Substitutions in an antibody Fv modelled against the protease Prp

The target was the ribosomal processing cysteine protease Prp: MIQIKVNNYSVEVSGHAGYMPRGSDIVCAGVSALYQTLKESAKELTDGEYKTSSEEGYGRIWPIGEVSDEYKLLVSSFLIGANGIADSYPDYVKVITD

The starting Fv, numbered sequentially along each chain, was: VH: DVQLQESGPSLVKPSQTLSLTCSVTGDSIAYDENSWIRKFPGNRLEYMGYVESETDTYYNPSLKSRISITRDTSKNQYYLDLNSVTTEDTATYYCANGTISYWGQGTLVTVSA VL: DIVLTQSPATLSVTPGNSVSLSCRASQSTGFLLHWYQQKSHESPRLLIKAASKLRSGIPSRFSGSGSGTDFTLSINSVETEDFGMYFCQQRTGSTITFGGGTKLEIK

Backbone model:
Amino acid sequence: MIQIKVNNYSVEVSGHAGYMPRGSDIVCAGVSALYQTLKESAKELTDGEYKTSSEEGYGRIWPIGEVSDEYKLLVSSFLIGANGIADSYPDYVKVITD
Amino acid sequence: DVQLQESGPSLVKPSQTLSLTCSVTGDSIAYDENSWIRKFPGNRLEYMGYVESETDTYYNPSLKSRISITRDTSKNQYYLDLNSVTTEDTATYYCANGTISYWGQGTLVTVSA
Amino acid sequence: DIVLTQSPATLSVTPGNSVSLSCRASQSTGFLLHWYQQKSHESPRLLIKAASKLRSGIPSRFSGSGSGTDFTLSINSVETEDFGMYFCQQRTGSTITFGGGTKLEIK
């Protein structure tokens, strides 16, 4: 199961869906695309500073200092997509917000 | 308050490996994109690659067969190894992090027989 | 890879006058184009993100515009500290490239 945790605009994605074999898992691919888009968009499109942590089956991005309205919008966009995947694949993806 | 400092040889012979170290103070490299960029004579910049973790690296395709970027988070250092250098690798080498926002002072490396 | 072509290569200006520096991409980057300044004996400094977003702490006389393949950095009323090299940079997909640079020098 993939867990997506959002706390104070810190976004953390961990685990594996187990919907299909690795390399062919469309649920994992969908969540990964949303997370990577958030991570790269925050860095390229906003004036904020961010830390990231990544390893196999894990990714996290969090802002340092003031959280811009632009980053808040990016996180909201991520949650729209993430909730959509979780609604379609509830046995494989869970979204946890504070 | 973040500072980056390049160190390593200023002269390397053709066919050898160029090895540079970036030492970072004021912040941890463990949670950042740690890059190498070089500036050739004539002021052209080339992005060489980054390391974010042992499994999250990027190398410029033109260098991919010759380049390795690694890190040691316990020393707060990251490294460039560029194999099989030629005189065309003569450049000022910069380390940078924070999505290429914080840069070191640069170190001139000359490749010459 | 996306090639960024900057023009002119050198631009001579009297302080107080305004200038525009051009960056042309070989294919569209949308708005994903960034501008760096490098003064003599200094490291590069990021000025503008995403074509037009001025970084905090950068003077308001700097501005950026453009989209697609044609981008402009403008400096209104050039000051003596503005002389140096200017580079455009893009990151689309997995590639990161810089332009060849424009040298801004005193006339």

All structures were modelled, so every effect on binding is a prediction and not a measurement.

The first mutant changed heavy aspartate 56 to leucine and light arginine 91 to asparagine. Predicted binding improved, and it became the incumbent. Heavy Leu56 gave up a salt bridge to the target's Lys39 and a hydrogen bond to Ser54, packing instead against Ser54 and Glu55. Light Asn91 exchanged a salt bridge to the target's Glu40 for a hydrogen bond to Glu44. Nearby heavy-chain salt bridges also rearranged, and neither substitution could be credited alone.

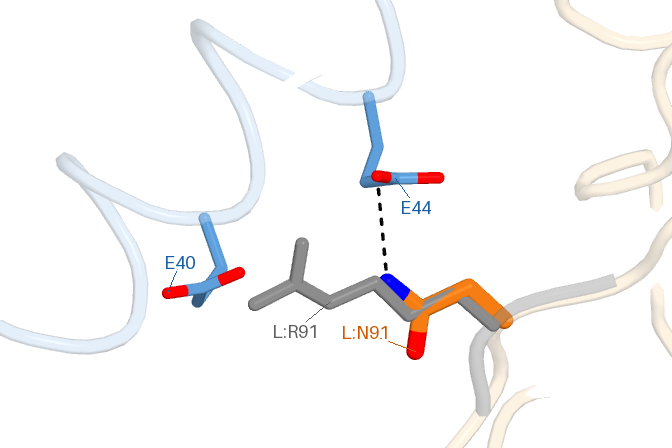
Light arginine 91 to asparagine near the target's Glu40 and Glu44, with the old side chain gray, the new one orange and target residues blue. The close-ups each come from a single predicted structure, whose polar contacts are dashed; the description keeps to bonds found in a majority of the models.

Heavy tyrosine 31 to glutamine, with heavy threonine 99 to isoleucine, greatly reduced predicted binding. In CDR-H1, Tyr31 had lain against the target's strand residues Lys51, Thr52, Ser53 and Trp62. Glutamine kept the backbone hydrogen bond to Thr52 but packed only against Lys51 and Trp62. Heavy Ile99 added contact with the target's Glu44, evidently without compensating.

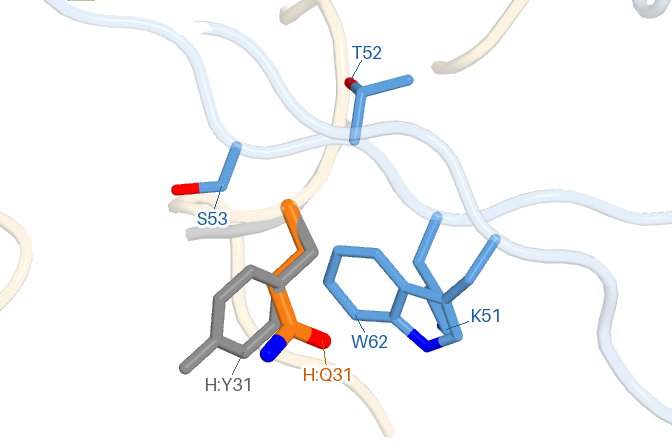
Heavy tyrosine 31 to glutamine beside the target's Lys51, Thr52, Ser53 and Trp62.

When heavy tyrosine 31 to glutamine was paired with light asparagine 91 to tyrosine, predicted binding again fell sharply. Heavy Gln31 lost the same packing, while light Tyr91 rested against the target's Glu44 without asparagine's hydrogen bond.

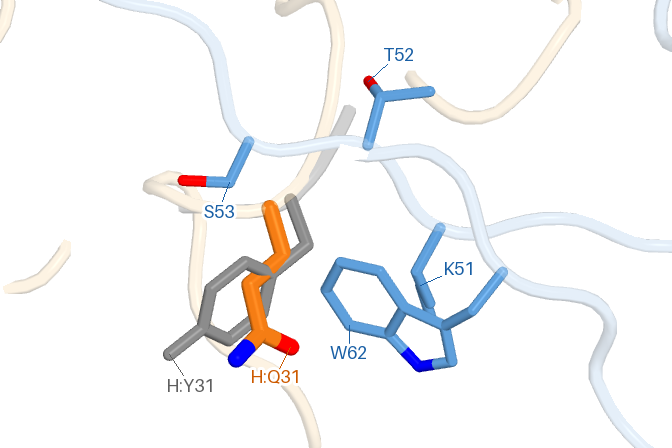
Heavy tyrosine 31 to glutamine, shown with target residues Lys51 to Ser53 and Trp62.

Combining heavy tyrosine 31 to glutamine with light leucine 32 to phenylalanine also caused a large predicted reduction. Heavy Gln31 gained a hydrogen bond to the target's Lys51, and light Phe32 reached Glu44 as well as Leu45. All three glutamine mutants lost heavy Ser53's hydrogen bond to the target's Ser54 backbone, and their shared outcome pointed to removal of the tyrosine.

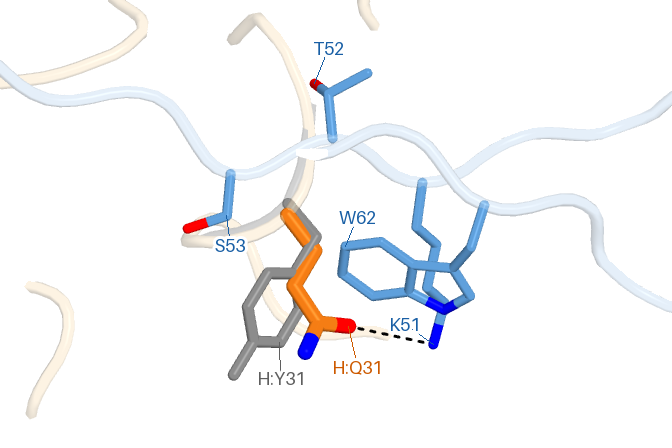
Heavy tyrosine 31 to glutamine against the target's Lys51, Thr52, Ser53 and Trp62.

Heavy serine 101 to arginine and light arginine 55 to histidine together improved predicted binding, giving a new incumbent. In CDR-H3, Ser101 had made no stable contact, whereas arginine formed salt bridges to the target's Asp47 and Glu49 and hydrogen bonds to the backbone of Asp47 and Gly48. Light His55 packed against and hydrogen bonded to Asp47, which its predecessor had only grazed. A long cation and a compact donor plausibly both suited this acidic loop.

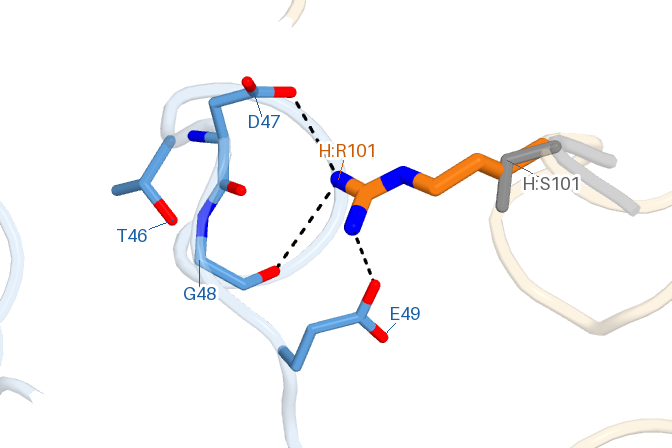
Heavy serine 101 to arginine at the target's Thr46, Asp47, Gly48 and Glu49.

The next mutant, heavy serine 53 to tyrosine with light lysine 49 to histidine, was predicted to bind far more weakly. Light Lys49, a framework residue, had hydrogen bonded to the backbone of the target's Lys43 and packed against Glu44 and Thr46. Histidine engaged Thr46 and Asp47 instead, leaving those helix contacts unmade. Heavy Tyr53 added packing against the target's Ser54 and Glu55, though its separate effect was unknown.

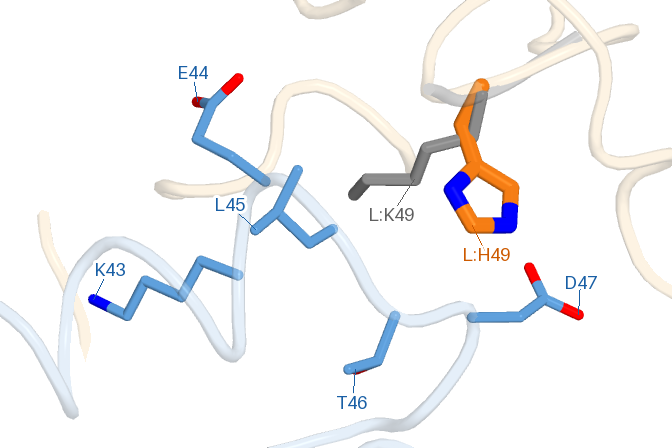
Light lysine 49 to histidine beside target residues Lys43 to Asp47.

Changing light histidine 34 to asparagine and light alanine 50 to histidine strongly reduced predicted binding. The shorter Asn34 lost the hydrogen bond to the target's Glu44, perhaps for lack of reach. Light His50 still met the target's Leu45, but placed a larger, polar group against that hydrophobic side chain.

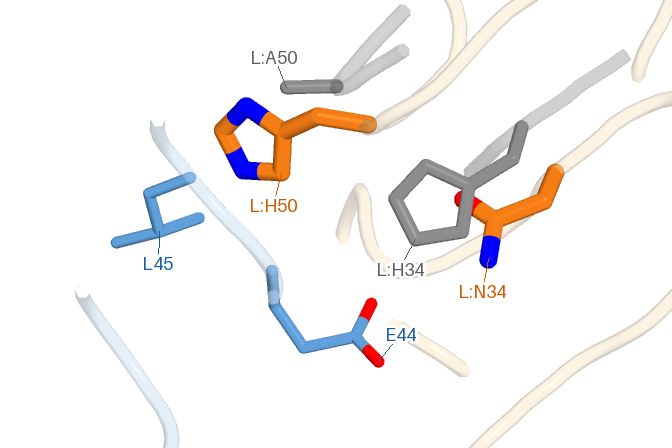
Light alanine 50 to histidine and histidine 34 to asparagine near the target's Glu44 and Leu45.

With heavy leucine 56 to aspartate and light leucine 32 to valine, predicted binding improved, and this mutant replaced the incumbent. The restored heavy Asp56 recovered its salt bridge to the target's Lys39, while heavy Glu52 regained bonds to Lys43 and Thr52. Light Val32 packed against the target's Glu44 as well as Leu45. The reversion suggested that heavy Leu56 was dispensable, although valine may have supplied the gain.

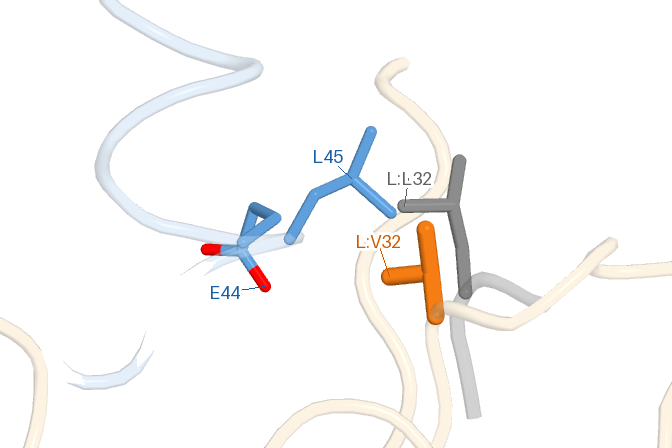
Light leucine 32 to valine beside the target's Glu44 and Leu45.

Heavy tyrosine 31 to serine, alongside heavy threonine 99 to isoleucine, lowered predicted binding substantially. Ser31 retained the backbone hydrogen bond to the target's Thr52 but packed only against Lys51, presumably being too small to cover the strand surface. Heavy Ile99 lay closer against the target's Lys43 and Glu44, while light Val32 lost contact with Leu45.

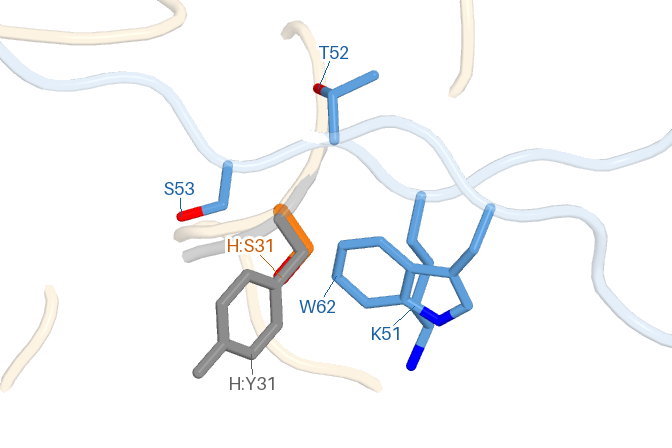
Heavy tyrosine 31 to serine with the target's Lys51, Thr52, Ser53 and Trp62.

Substituting heavy serine 28 to glycine and heavy tyrosine 31 to valine produced a large drop in predicted binding. Neither new residue held a stable contact, so even the backbone bond to the target's Thr52 disappeared, as did heavy Asp27's salt bridge to Lys51. Hydrophobic character alone seemed insufficient at heavy position 31.

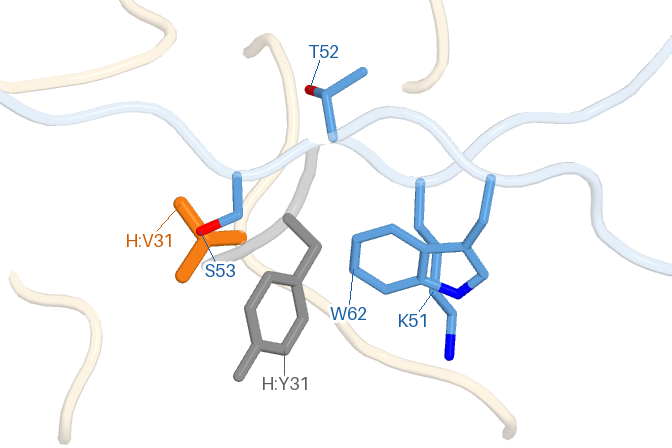
Heavy tyrosine 31 to valine near the target's Lys51, Thr52, Ser53 and Trp62.

For heavy tyrosine 31 to alanine with heavy threonine 55 to serine, predicted binding was reduced. Ala31 kept the backbone bond and touched the target's Lys51 and Trp62 but, like every replacement, lost packing against Thr52 and Ser53. Heavy Ser55 remained peripheral. The contacts did not explain why this loss was milder than with glutamine.

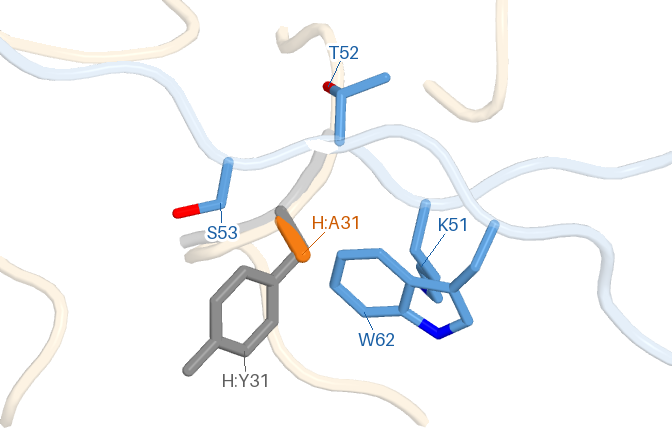
Heavy tyrosine 31 to alanine facing the target's Lys51, Thr52, Ser53 and Trp62.

Heavy serine 28 to proline and light serine 56 to glycine left predicted binding essentially unchanged, and the incumbent was retained. The serines had only brushed the target's Lys51 and Asp47, respectively, so there was probably little to lose.

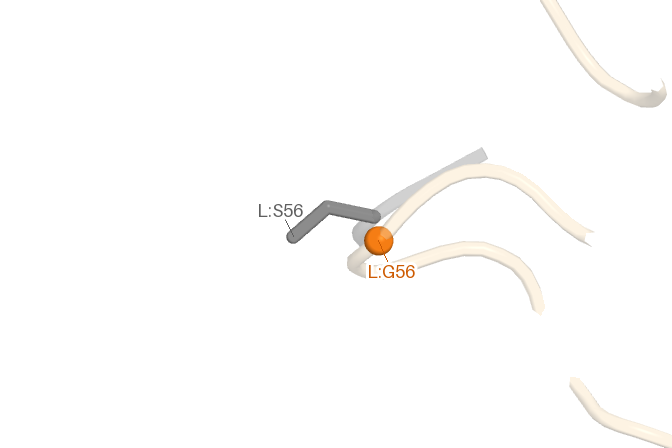
Light serine 56 to glycine, with no target residue near enough to be drawn.

A mutant carrying heavy tyrosine 50 to glutamate and heavy serine 53 to alanine showed reduced predicted binding. Heavy Glu50 lost tyrosine's marginal contact with the target's Glu40, and heavy Ala53 largely withdrew from the target's Ser54. An added negative charge near Glu40 may have been unfavorable, but these small contact changes did not establish a cause.

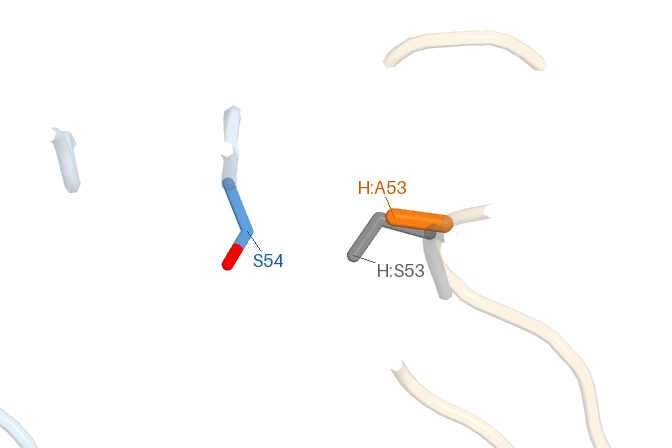
Heavy serine 53 to alanine beside the target's Ser54.

When heavy arginine 101 to histidine accompanied light lysine 49 to glutamine, predicted binding fell steeply. Heavy His101 made no lasting contact, forfeiting the salt bridge to the target's Asp47 and the backbone bond to Gly48. Light Gln49 bonded to the target's backbone at Lys43 and Thr46 but no longer packed against Glu44 or Asp47. Both substitutions removed positive charge from beside an acidic surface, a likely cost.

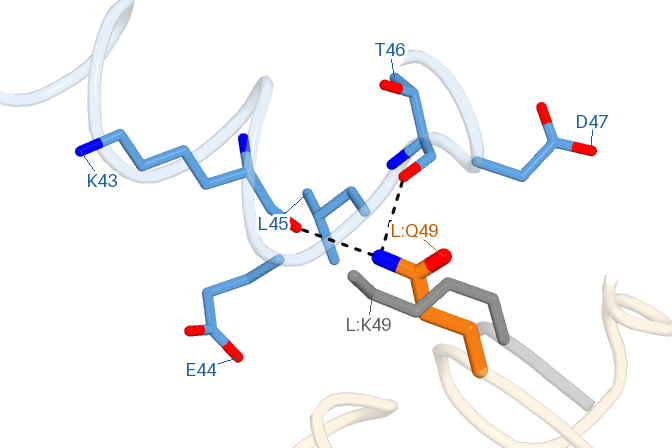
Light lysine 49 to glutamine along target residues Lys43 to Asp47.

Heavy arginine 101 to serine, with heavy tyrosine 102 to phenylalanine, reduced predicted binding. Ser101 hydrogen bonded to the target's Glu49 but released Asp47 and Gly48. Phe102, lacking the hydroxyl, lost tyrosine's hydrogen bond to Glu49 and most of its packing. Either loss could have loosened the hold of CDR-H3 on the loop.

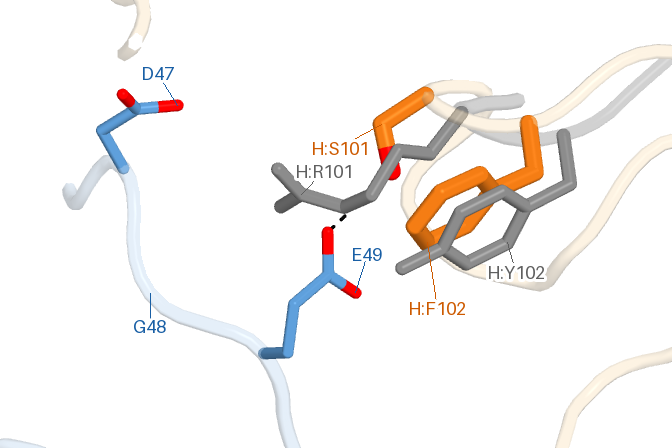
Heavy arginine 101 to serine and tyrosine 102 to phenylalanine at the target's Asp47, Gly48 and Glu49.

Heavy serine 28 to phenylalanine and light asparagine 91 to arginine made no clear difference to predicted binding, so the incumbent stood. Heavy Phe28 scarcely met the target's Lys51. Light Arg91 formed salt bridges to the target's Glu40 and Glu44 but approached the like-charged Lys43, effects that may have cancelled.

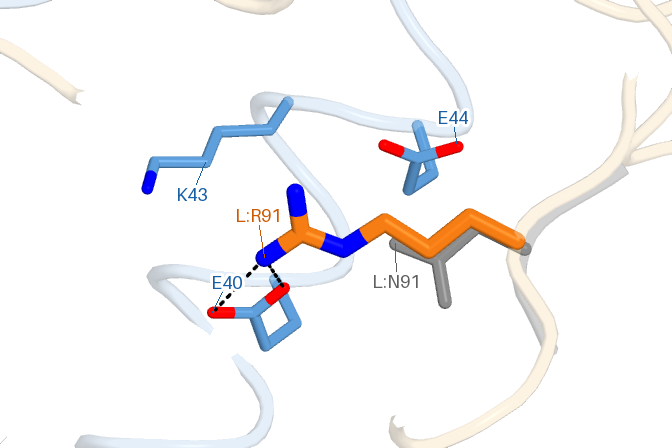
Light asparagine 91 to arginine among the target's Glu40, Lys43 and Glu44.

The best design was the eighth mutant, which had a confidently modelled interface and was predicted to bind far better than the starting Fv. It carried heavy serine 101 to arginine, together with light leucine 32 to valine, arginine 55 to histidine and arginine 91 to asparagine.

Its sequence was: VH: DVQLQESGPSLVKPSQTLSLTCSVTGDSIAYDENSWIRKFPGNRLEYMGYVESETDTYYNPSLKSRISITRDTSKNQYYLDLNSVTTEDTATYYCANGTIRYWGQGTLVTVSA VL: DIVLTQSPATLSVTPGNSVSLSCRASQSTGFVLHWYQQKSHESPRLLIKAASKLHSGIPSRFSGSGSGTDFTLSINSVETEDFGMYFCQQNTGSTITFGGGTKLEIK

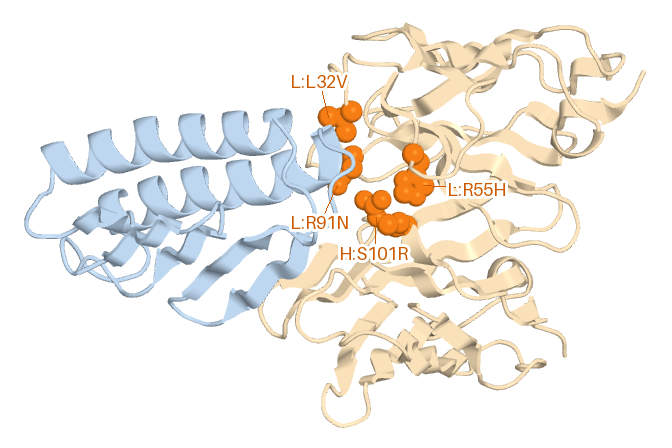
The final complex, with the target pale blue, the binder pale orange and side chains that differ from the start as orange spheres.

Although substitutions were always paired, the predictions most consistently favored tyrosine at heavy 31, covering the target's Lys51 to Ser53 and Trp62. At the target's acidic loop, Asp47 to Glu49, they favored a long cation at heavy 101, a hydroxyl-bearing ring at heavy 102 and histidine at light 55. The target's Glu44 and Leu45 were best met by lysine at light 49, hydrogen-bond donors at light 34 and 91, and compact nonpolar residues at light 32 and 50. Acidic residues at heavy 33, 52 and 56 complemented the target's Lys39 and Lys43, while heavy 28 and light 56 appeared tolerant. The predictions argued against replacing heavy Tyr31, removing positive charge at heavy 101 or light 49, and trading established hydrogen bonds for bulk.